# Side-chain swaps in a minibinder against a DUF3574 protein

The site posed a mixed chemical problem: its helices presented aromatic and aliphatic side chains among acids and lysines, so a binder had to cover nonpolar surface while accommodating both charges. The target was a DUF3574 domain-containing protein from unclassified Elusimicrobiota, possibly a single domain of it. All structures were computed, and every binding outcome is a prediction drawn from them, not a measurement.

Target sequence: MVKATFYIPKEYPNSEPIPQDIFNDIKQFLIIEFGGFTILGEATGQWRNPKTGEVAADDSIVFQVGLEKEKVAILKKFLIEMKEKLKQEEIYFELNKETEIEML

Starting 90-residue minibinder: MSEEEADEVGRRLAERFARLLRERGFNVDAYYAAGIIFISHEGVAMFYLKLPDLKVIMAEIGPSERAEEIAEFLREKLARLAREVAREVQ

The binder initially laid its sheet and an adjoining loop across target F29, I32 and F78, while its first helix reached target K77.

## Y48H and I61T

Swapping Y48H and I61T gave a far poorer predicted binder than the start. On binder strand 3, Y48 had hydrogen-bonded to target D25 and lain against Q28 and I32, while the binder's loop residue I61 met target N24. The variant could not be placed reliably, perhaps because the shorter histidine could not reproduce tyrosine's contacts.

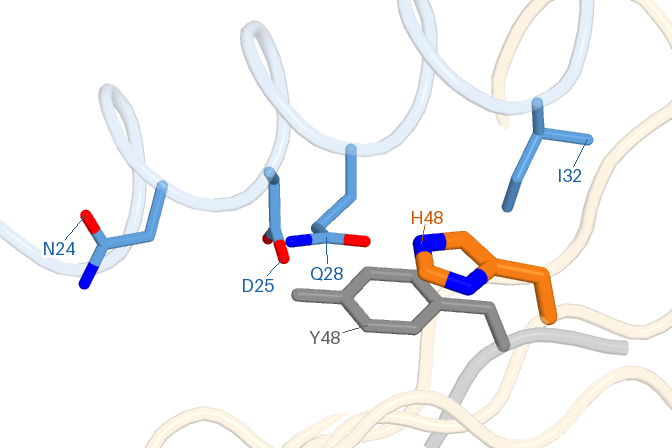
Y48H is shown near target D25, Q28 and I32, with the old side chain gray, the new orange and target residues blue. In every panel, a dashed line is a polar contact in that particular model; the text counts only contacts that most of the models share.

## M46N and K55V

The design with M46N and K55V was superior by the score and became the running best. On binder strand 3, M46 had rested against target D21, which asparagine only grazed. Binder position 55 made no lasting contact either way. A polar amide may suit the acid's surroundings, although neither swap was isolated.

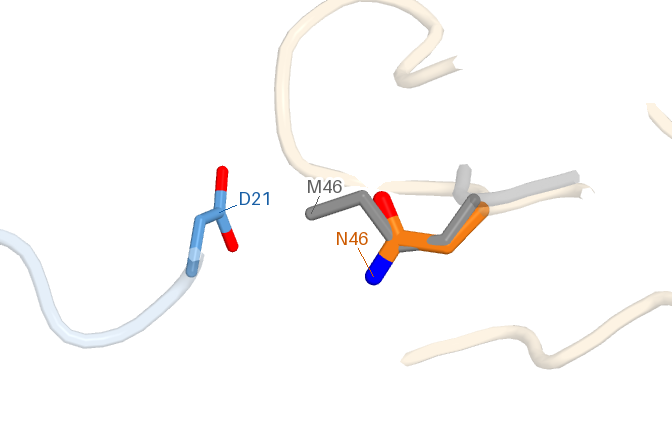
M46N is shown beside target D21.

## E3R and I36L

E3R with I36L was expected to hurt greatly. On binder helix 1, arginine replaced a salt bridge to target K77 with a nearby like charge. L36, on binder strand 2, kept isoleucine's contacts with target F29 and I32, but binder A34 lost target I74. Repulsion and altered packing were both plausible causes.

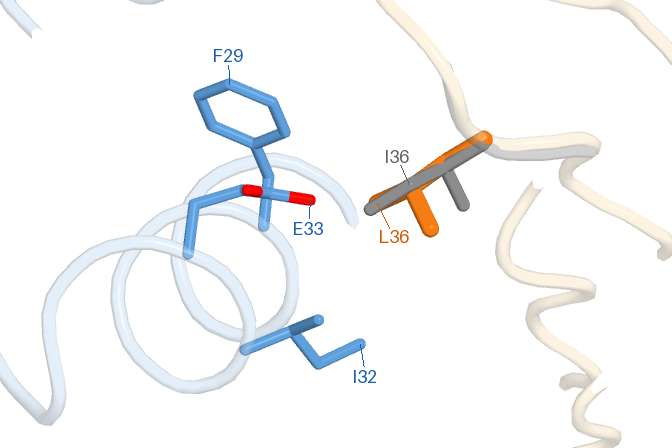
I36L is shown with target F29, I32 and E33.

## A34E, I36V and I61V

A much weaker binder was expected from A34E, I36V and I61V, and no dependable pose emerged. The binder's loop residue A34 had nestled among target F29, I74, K77 and F78. Glutamate probably brought bulk and charge into a tight, largely nonpolar space, while binder V36 offered target F29 less surface.

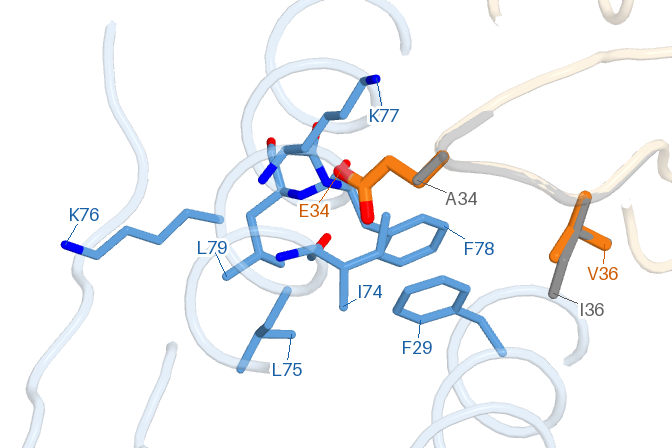
A34E and I36V are overlaid on the earlier pose near target F29, I74 and F78.

## D7Q, Y31N, A33Y and F38Y

Combining D7Q, Y31N, A33Y and F38Y was far inferior by the score. Binder D7 had paired with target K77, Y31 on strand 1 had hydrogen-bonded to target D25, and binder A33 and F38 had covered target F78. Lost polar pairings or crowding could explain the variant's uncertain placement.

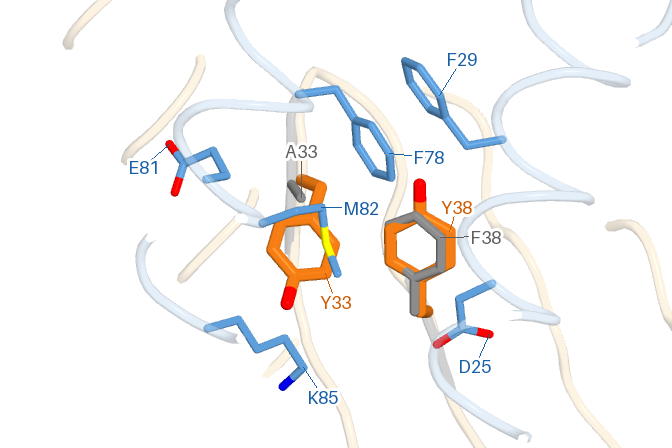
F38Y and A33Y are overlaid on the earlier pose near target D25, F78 and E81.

## D7Q, Y31D, I36Y and Y48Q

The step with D7Q, Y31D, I36Y and Y48Q produced a much poorer predicted binder, without a trustworthy pose. It removed both tyrosines bonded to target D25 and neutralized a partner of target K77. The new aspartate may also have repelled target D25.

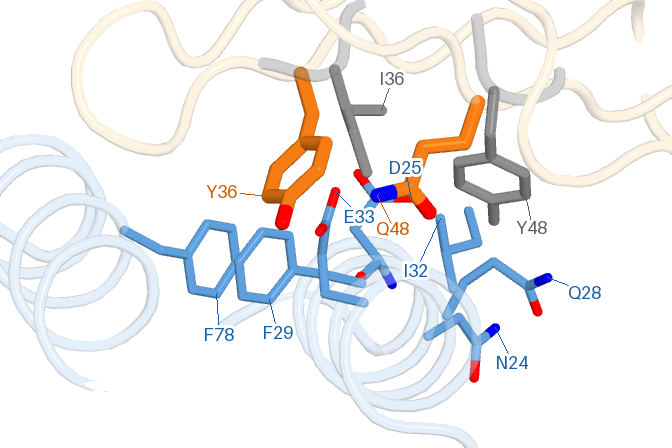
Y48Q and I36Y are overlaid on the earlier pose near target D25, F29 and I32.

## D7K, F38M, Y48D and K50I

Together, D7K, F38M, Y48D and K50I were expected to hurt severely. Binder D7 and K50 had formed salt bridges with target K77 and E33, respectively. The new geometry was unresolved, but the old pose would have put lysine near target K77 and aspartate near target D25, suggesting repulsion.

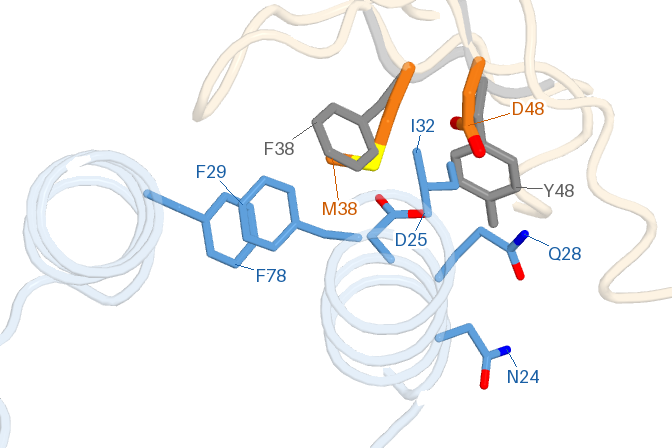
Y48D and F38M are overlaid on the earlier pose near target D25, I32 and F78.

## H41Y and L51P

By the score, H41Y with L51P was far inferior to the running best. Neither binder H41, on strand 2, nor L51, in a loop, had consistently touched the target. Contacts therefore did not explain the result or the lack of a reliable pose.

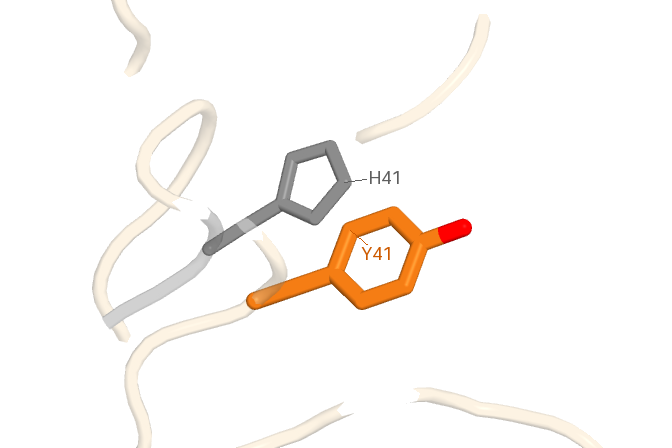
H41Y is overlaid on the earlier pose, with no target residue close enough to draw.

## I61G, L78F and V85T

I61G, L78F and V85T were expected to help and were carried forward. Glycine gave up a marginal contact with target D21, and the other swaps, on binder helix 2, lay outside the interface. Elsewhere, binder N46 gained a hydrogen bond to target D21 and binder M58 met target Q28, while binder I36 and I57 lost target I32. The sheet may have settled differently, though no single swap could be credited.

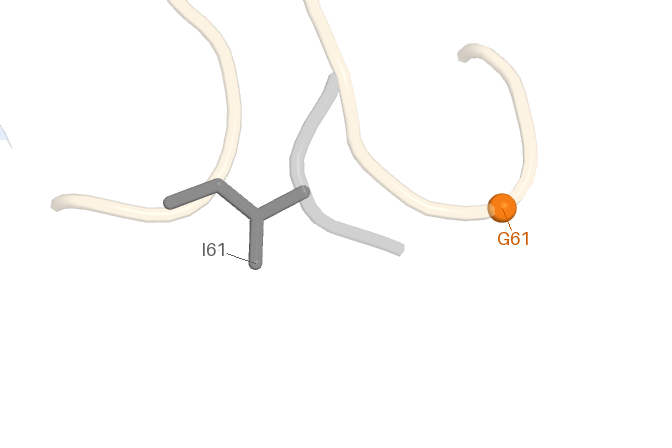
I61G is shown with the old binder overlaid on the new pose and no target residue close enough to draw.

## E3D, F38D, Y48S and M58A

With E3D, F38D, Y48S and M58A, the design was expected to be a far weaker binder. Binder F38 had covered target D25, F29 and F78, and binder Y48 and M58 had shared target Q28. No credible pose remained, plausibly because the swaps stripped away packing and put an acid near target D25.

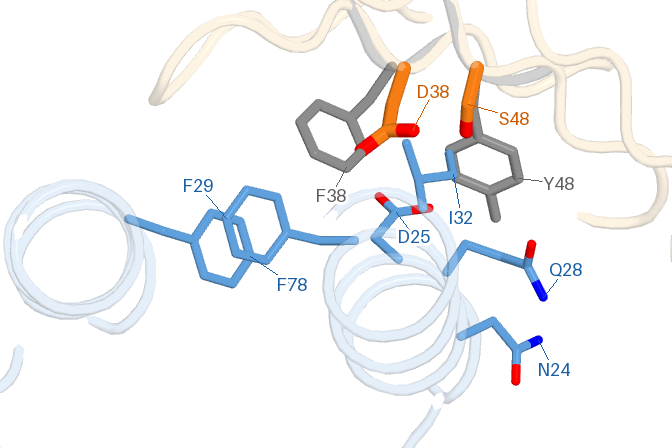
F38D and Y48S are overlaid on the earlier pose near target D25, F29 and F78.

## Y32N, A34N and M58S

The swaps Y32N, A34N and M58S yielded a much poorer predicted binder of uncertain orientation. Binder Y32 had only brushed target E81, and binder M58 had leaned on target Q28. Binder A34 had fitted against target F29, I74 and F78, where a larger, polar asparagine was probably unsuitable.

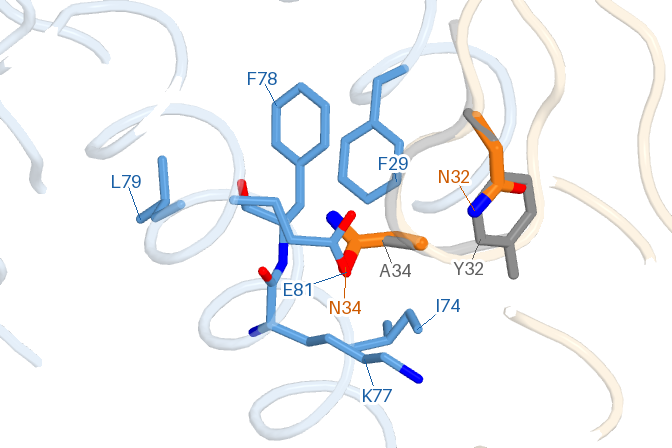
A34N and Y32N are overlaid on the earlier pose near target F29, F78 and E81.

## D7F, A33L, A34T and F38L

D7F, A33L, A34T and F38L were jointly far inferior by the score. They removed an acid paired with target K77 and reshaped the side chains covering target F78. Branched threonine may have crowded the alanine's niche, but without a dependable pose the cause stayed open.

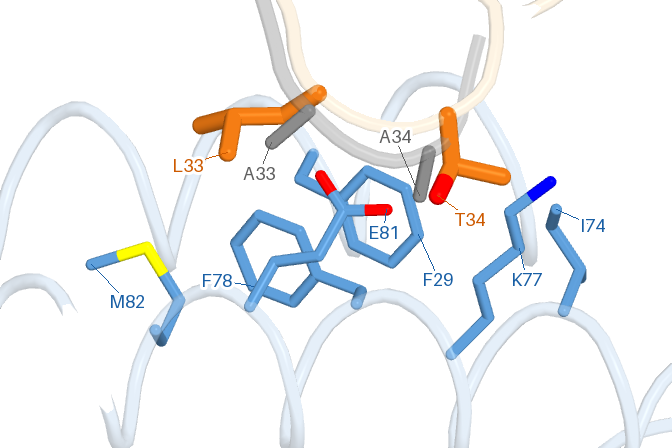
A34T and A33L are overlaid on the earlier pose near target F29, F78 and E81.

## E3N, D7E, Y31L and L54F

Introducing E3N, D7E, Y31L and L54F was expected to hurt substantially, and left the complex ill-defined. Both binder acids paired with target K77 changed, and leucine could not supply tyrosine's hydrogen bond to target D25. Either change could have mattered, whereas binder L54 had merely skimmed target I32.

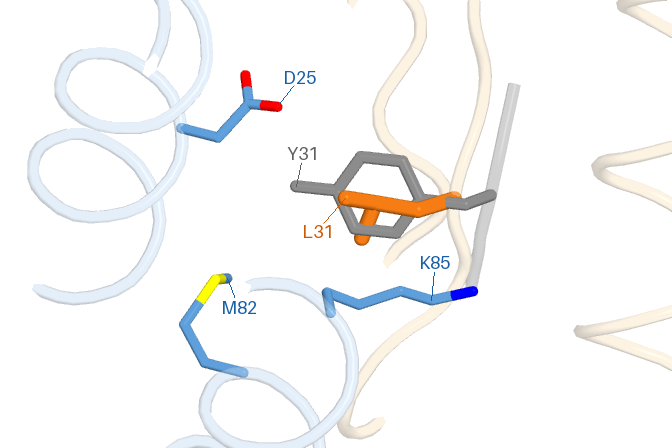
Y31L is shown with target D25, M82 and K85.

## Y31H, F38L and K50R

A far poorer predicted binder resulted from Y31H, F38L and K50R. Arginine retained the charge that had paired with target E33, yet no reliable pose appeared. Histidine may have fallen short of target D25, and leucine lacked the ring that had met target F29 and F78.

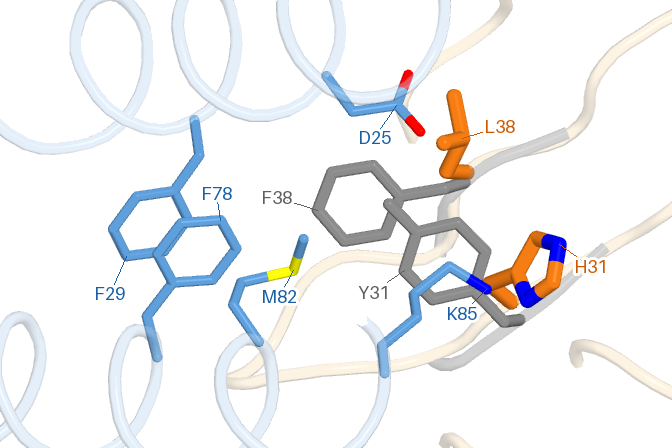
Y31H and F38L are overlaid on the earlier pose near target D25, F29 and F78.

## E15R, A33M, V44E and L51P

The variant with E15R, A33M, V44E and L51P was expected to be a stronger binder and became the running best. On binder strand 1, M33 kept alanine's contacts with target F78 and E81 and reached target M82 and K85, while binder F38 lost target F78. The other swaps made no persistent contact. Flexible methionine plausibly filled available space, although its effect was not isolated. L51P, earlier paired with H41Y, was tolerated here.

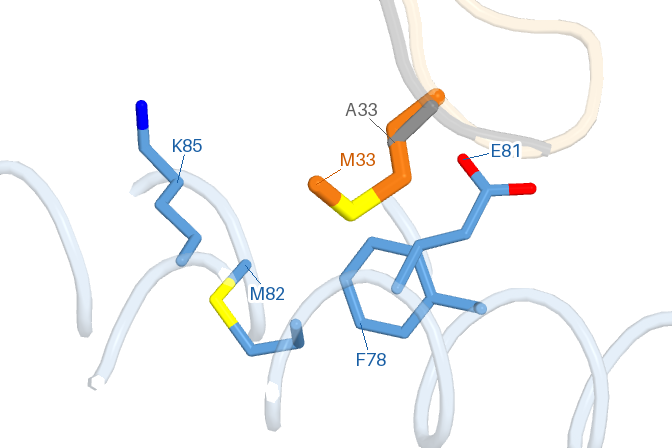
A33M is shown with target F78, E81, M82 and K85.

## E3D and A34L

E3D plus A34L proved far inferior by the score. The shorter binder D3 no longer held target K77, and binder D7 lost its salt bridge too. Leucine still met target F29 and F78 but exchanged target I74 for K77, suggesting that its bulk shifted the binder.

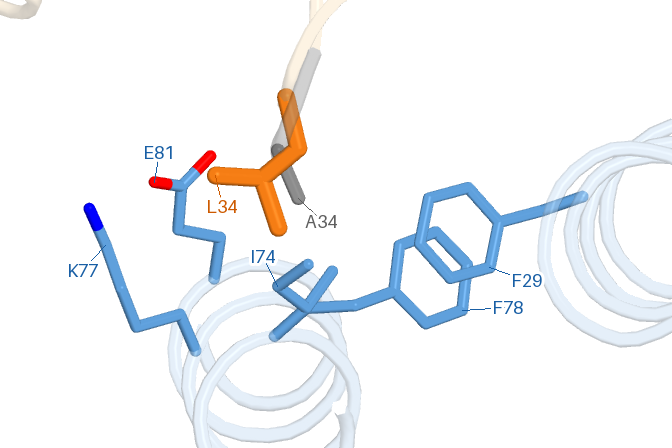
A34L is shown with target F29, I74, K77 and F78.

## I36T and M58A

Making I36T and M58A gave a poorer predicted binder. Threonine still touched target F29, but alanine lost target Q28. Although binder K50, V55 and I57 picked up packing, binder A34 lost target I74 and binder S40 lost a hydrogen bond to target D21. The new contacts apparently did not compensate.

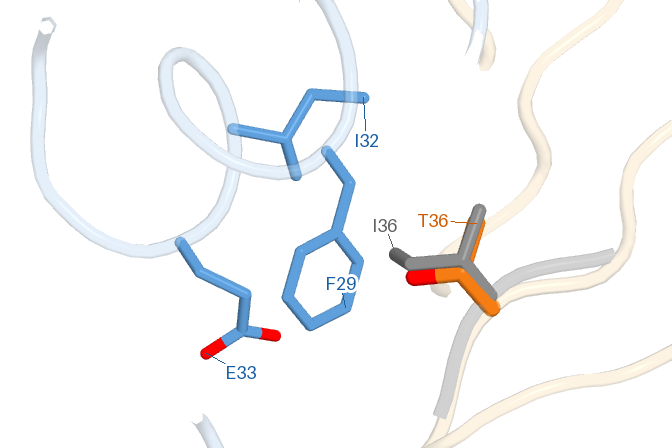
I36T is shown with target F29, I32 and E33.

## Y31L, K50L and L54K

Y31L, K50L and L54K were expected to make a much weaker binder. The leucines could form neither the former hydrogen bond to target D25 nor the salt bridge to target E33. Placement became uncertain, and these losses probably outweighed any relief of repulsion between binder K50 and target K71.

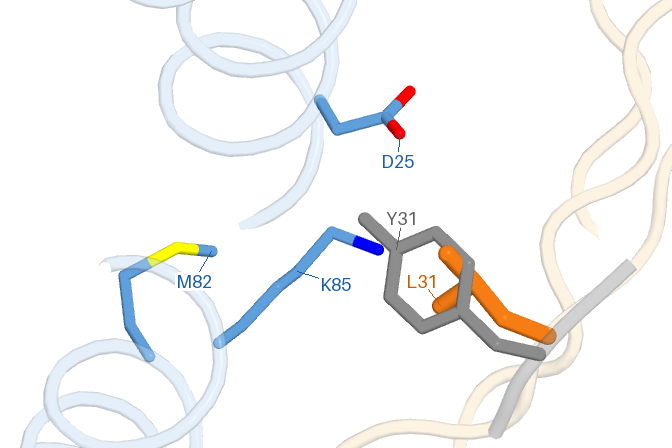
Y31L is shown near target D25, M82 and K85.

## Y31F, Y32P and F38Y

The combination of Y31F, Y32P and F38Y was expected to hurt greatly, and gave no convincing pose. Binder position 31 lost the hydroxyl bonded to target D25, while position 38 gained one near target D25 and F29. Proline may also have disrupted binder strand 1.

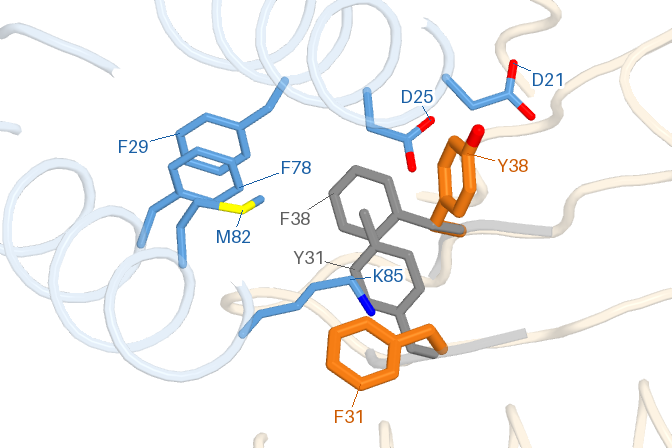
Y31F and F38Y are overlaid on the earlier pose near target D25, F29 and K85.

## The retained swaps

The best design overall carried E15R, A33M, V44E, M46N, L51P, K55V, I61G, L78F and V85T. It was a far better predicted binder than the start, with a confidently modeled interface.

Final sequence: MSEEEADEVGRRLARRFARLLRERGFNVDAYYMAGIIFISHEGEANFYLKPPDLVVIMAEGGPSERAEEIAEFLREKFARLARETAREVQ

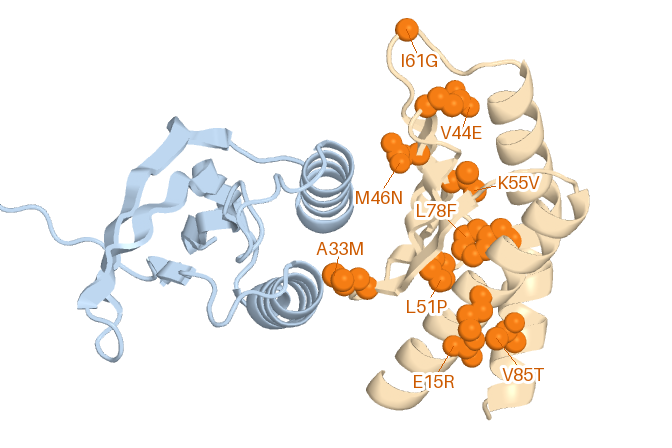
The final complex is shown with the target pale blue, the binder pale orange and side chains differing from the start as orange spheres.

The predictions favored a closely fitted nonpolar center. This meant a long, flexible side chain at binder position 33 against target F78 and M82, a small alanine at 34 against target F29, I74 and F78, and binder I36 and F38 over target F29.

Around that center, they favored complementary polar groups: tyrosines at binder positions 31 and 48 for target D25, small hydrogen-bond donors at 40 and 46 for target D21, acids at 3 and 7 for target K77, and lysine at 50 for target E33. Binder M58 added packing against target Q28.

Because swaps always came in groups, these individual preferences remained inferences. The predictions disfavored designs that enlarged binder A34, replaced binder Y31, F38 or Y48, or set like charges against target D25 or K77.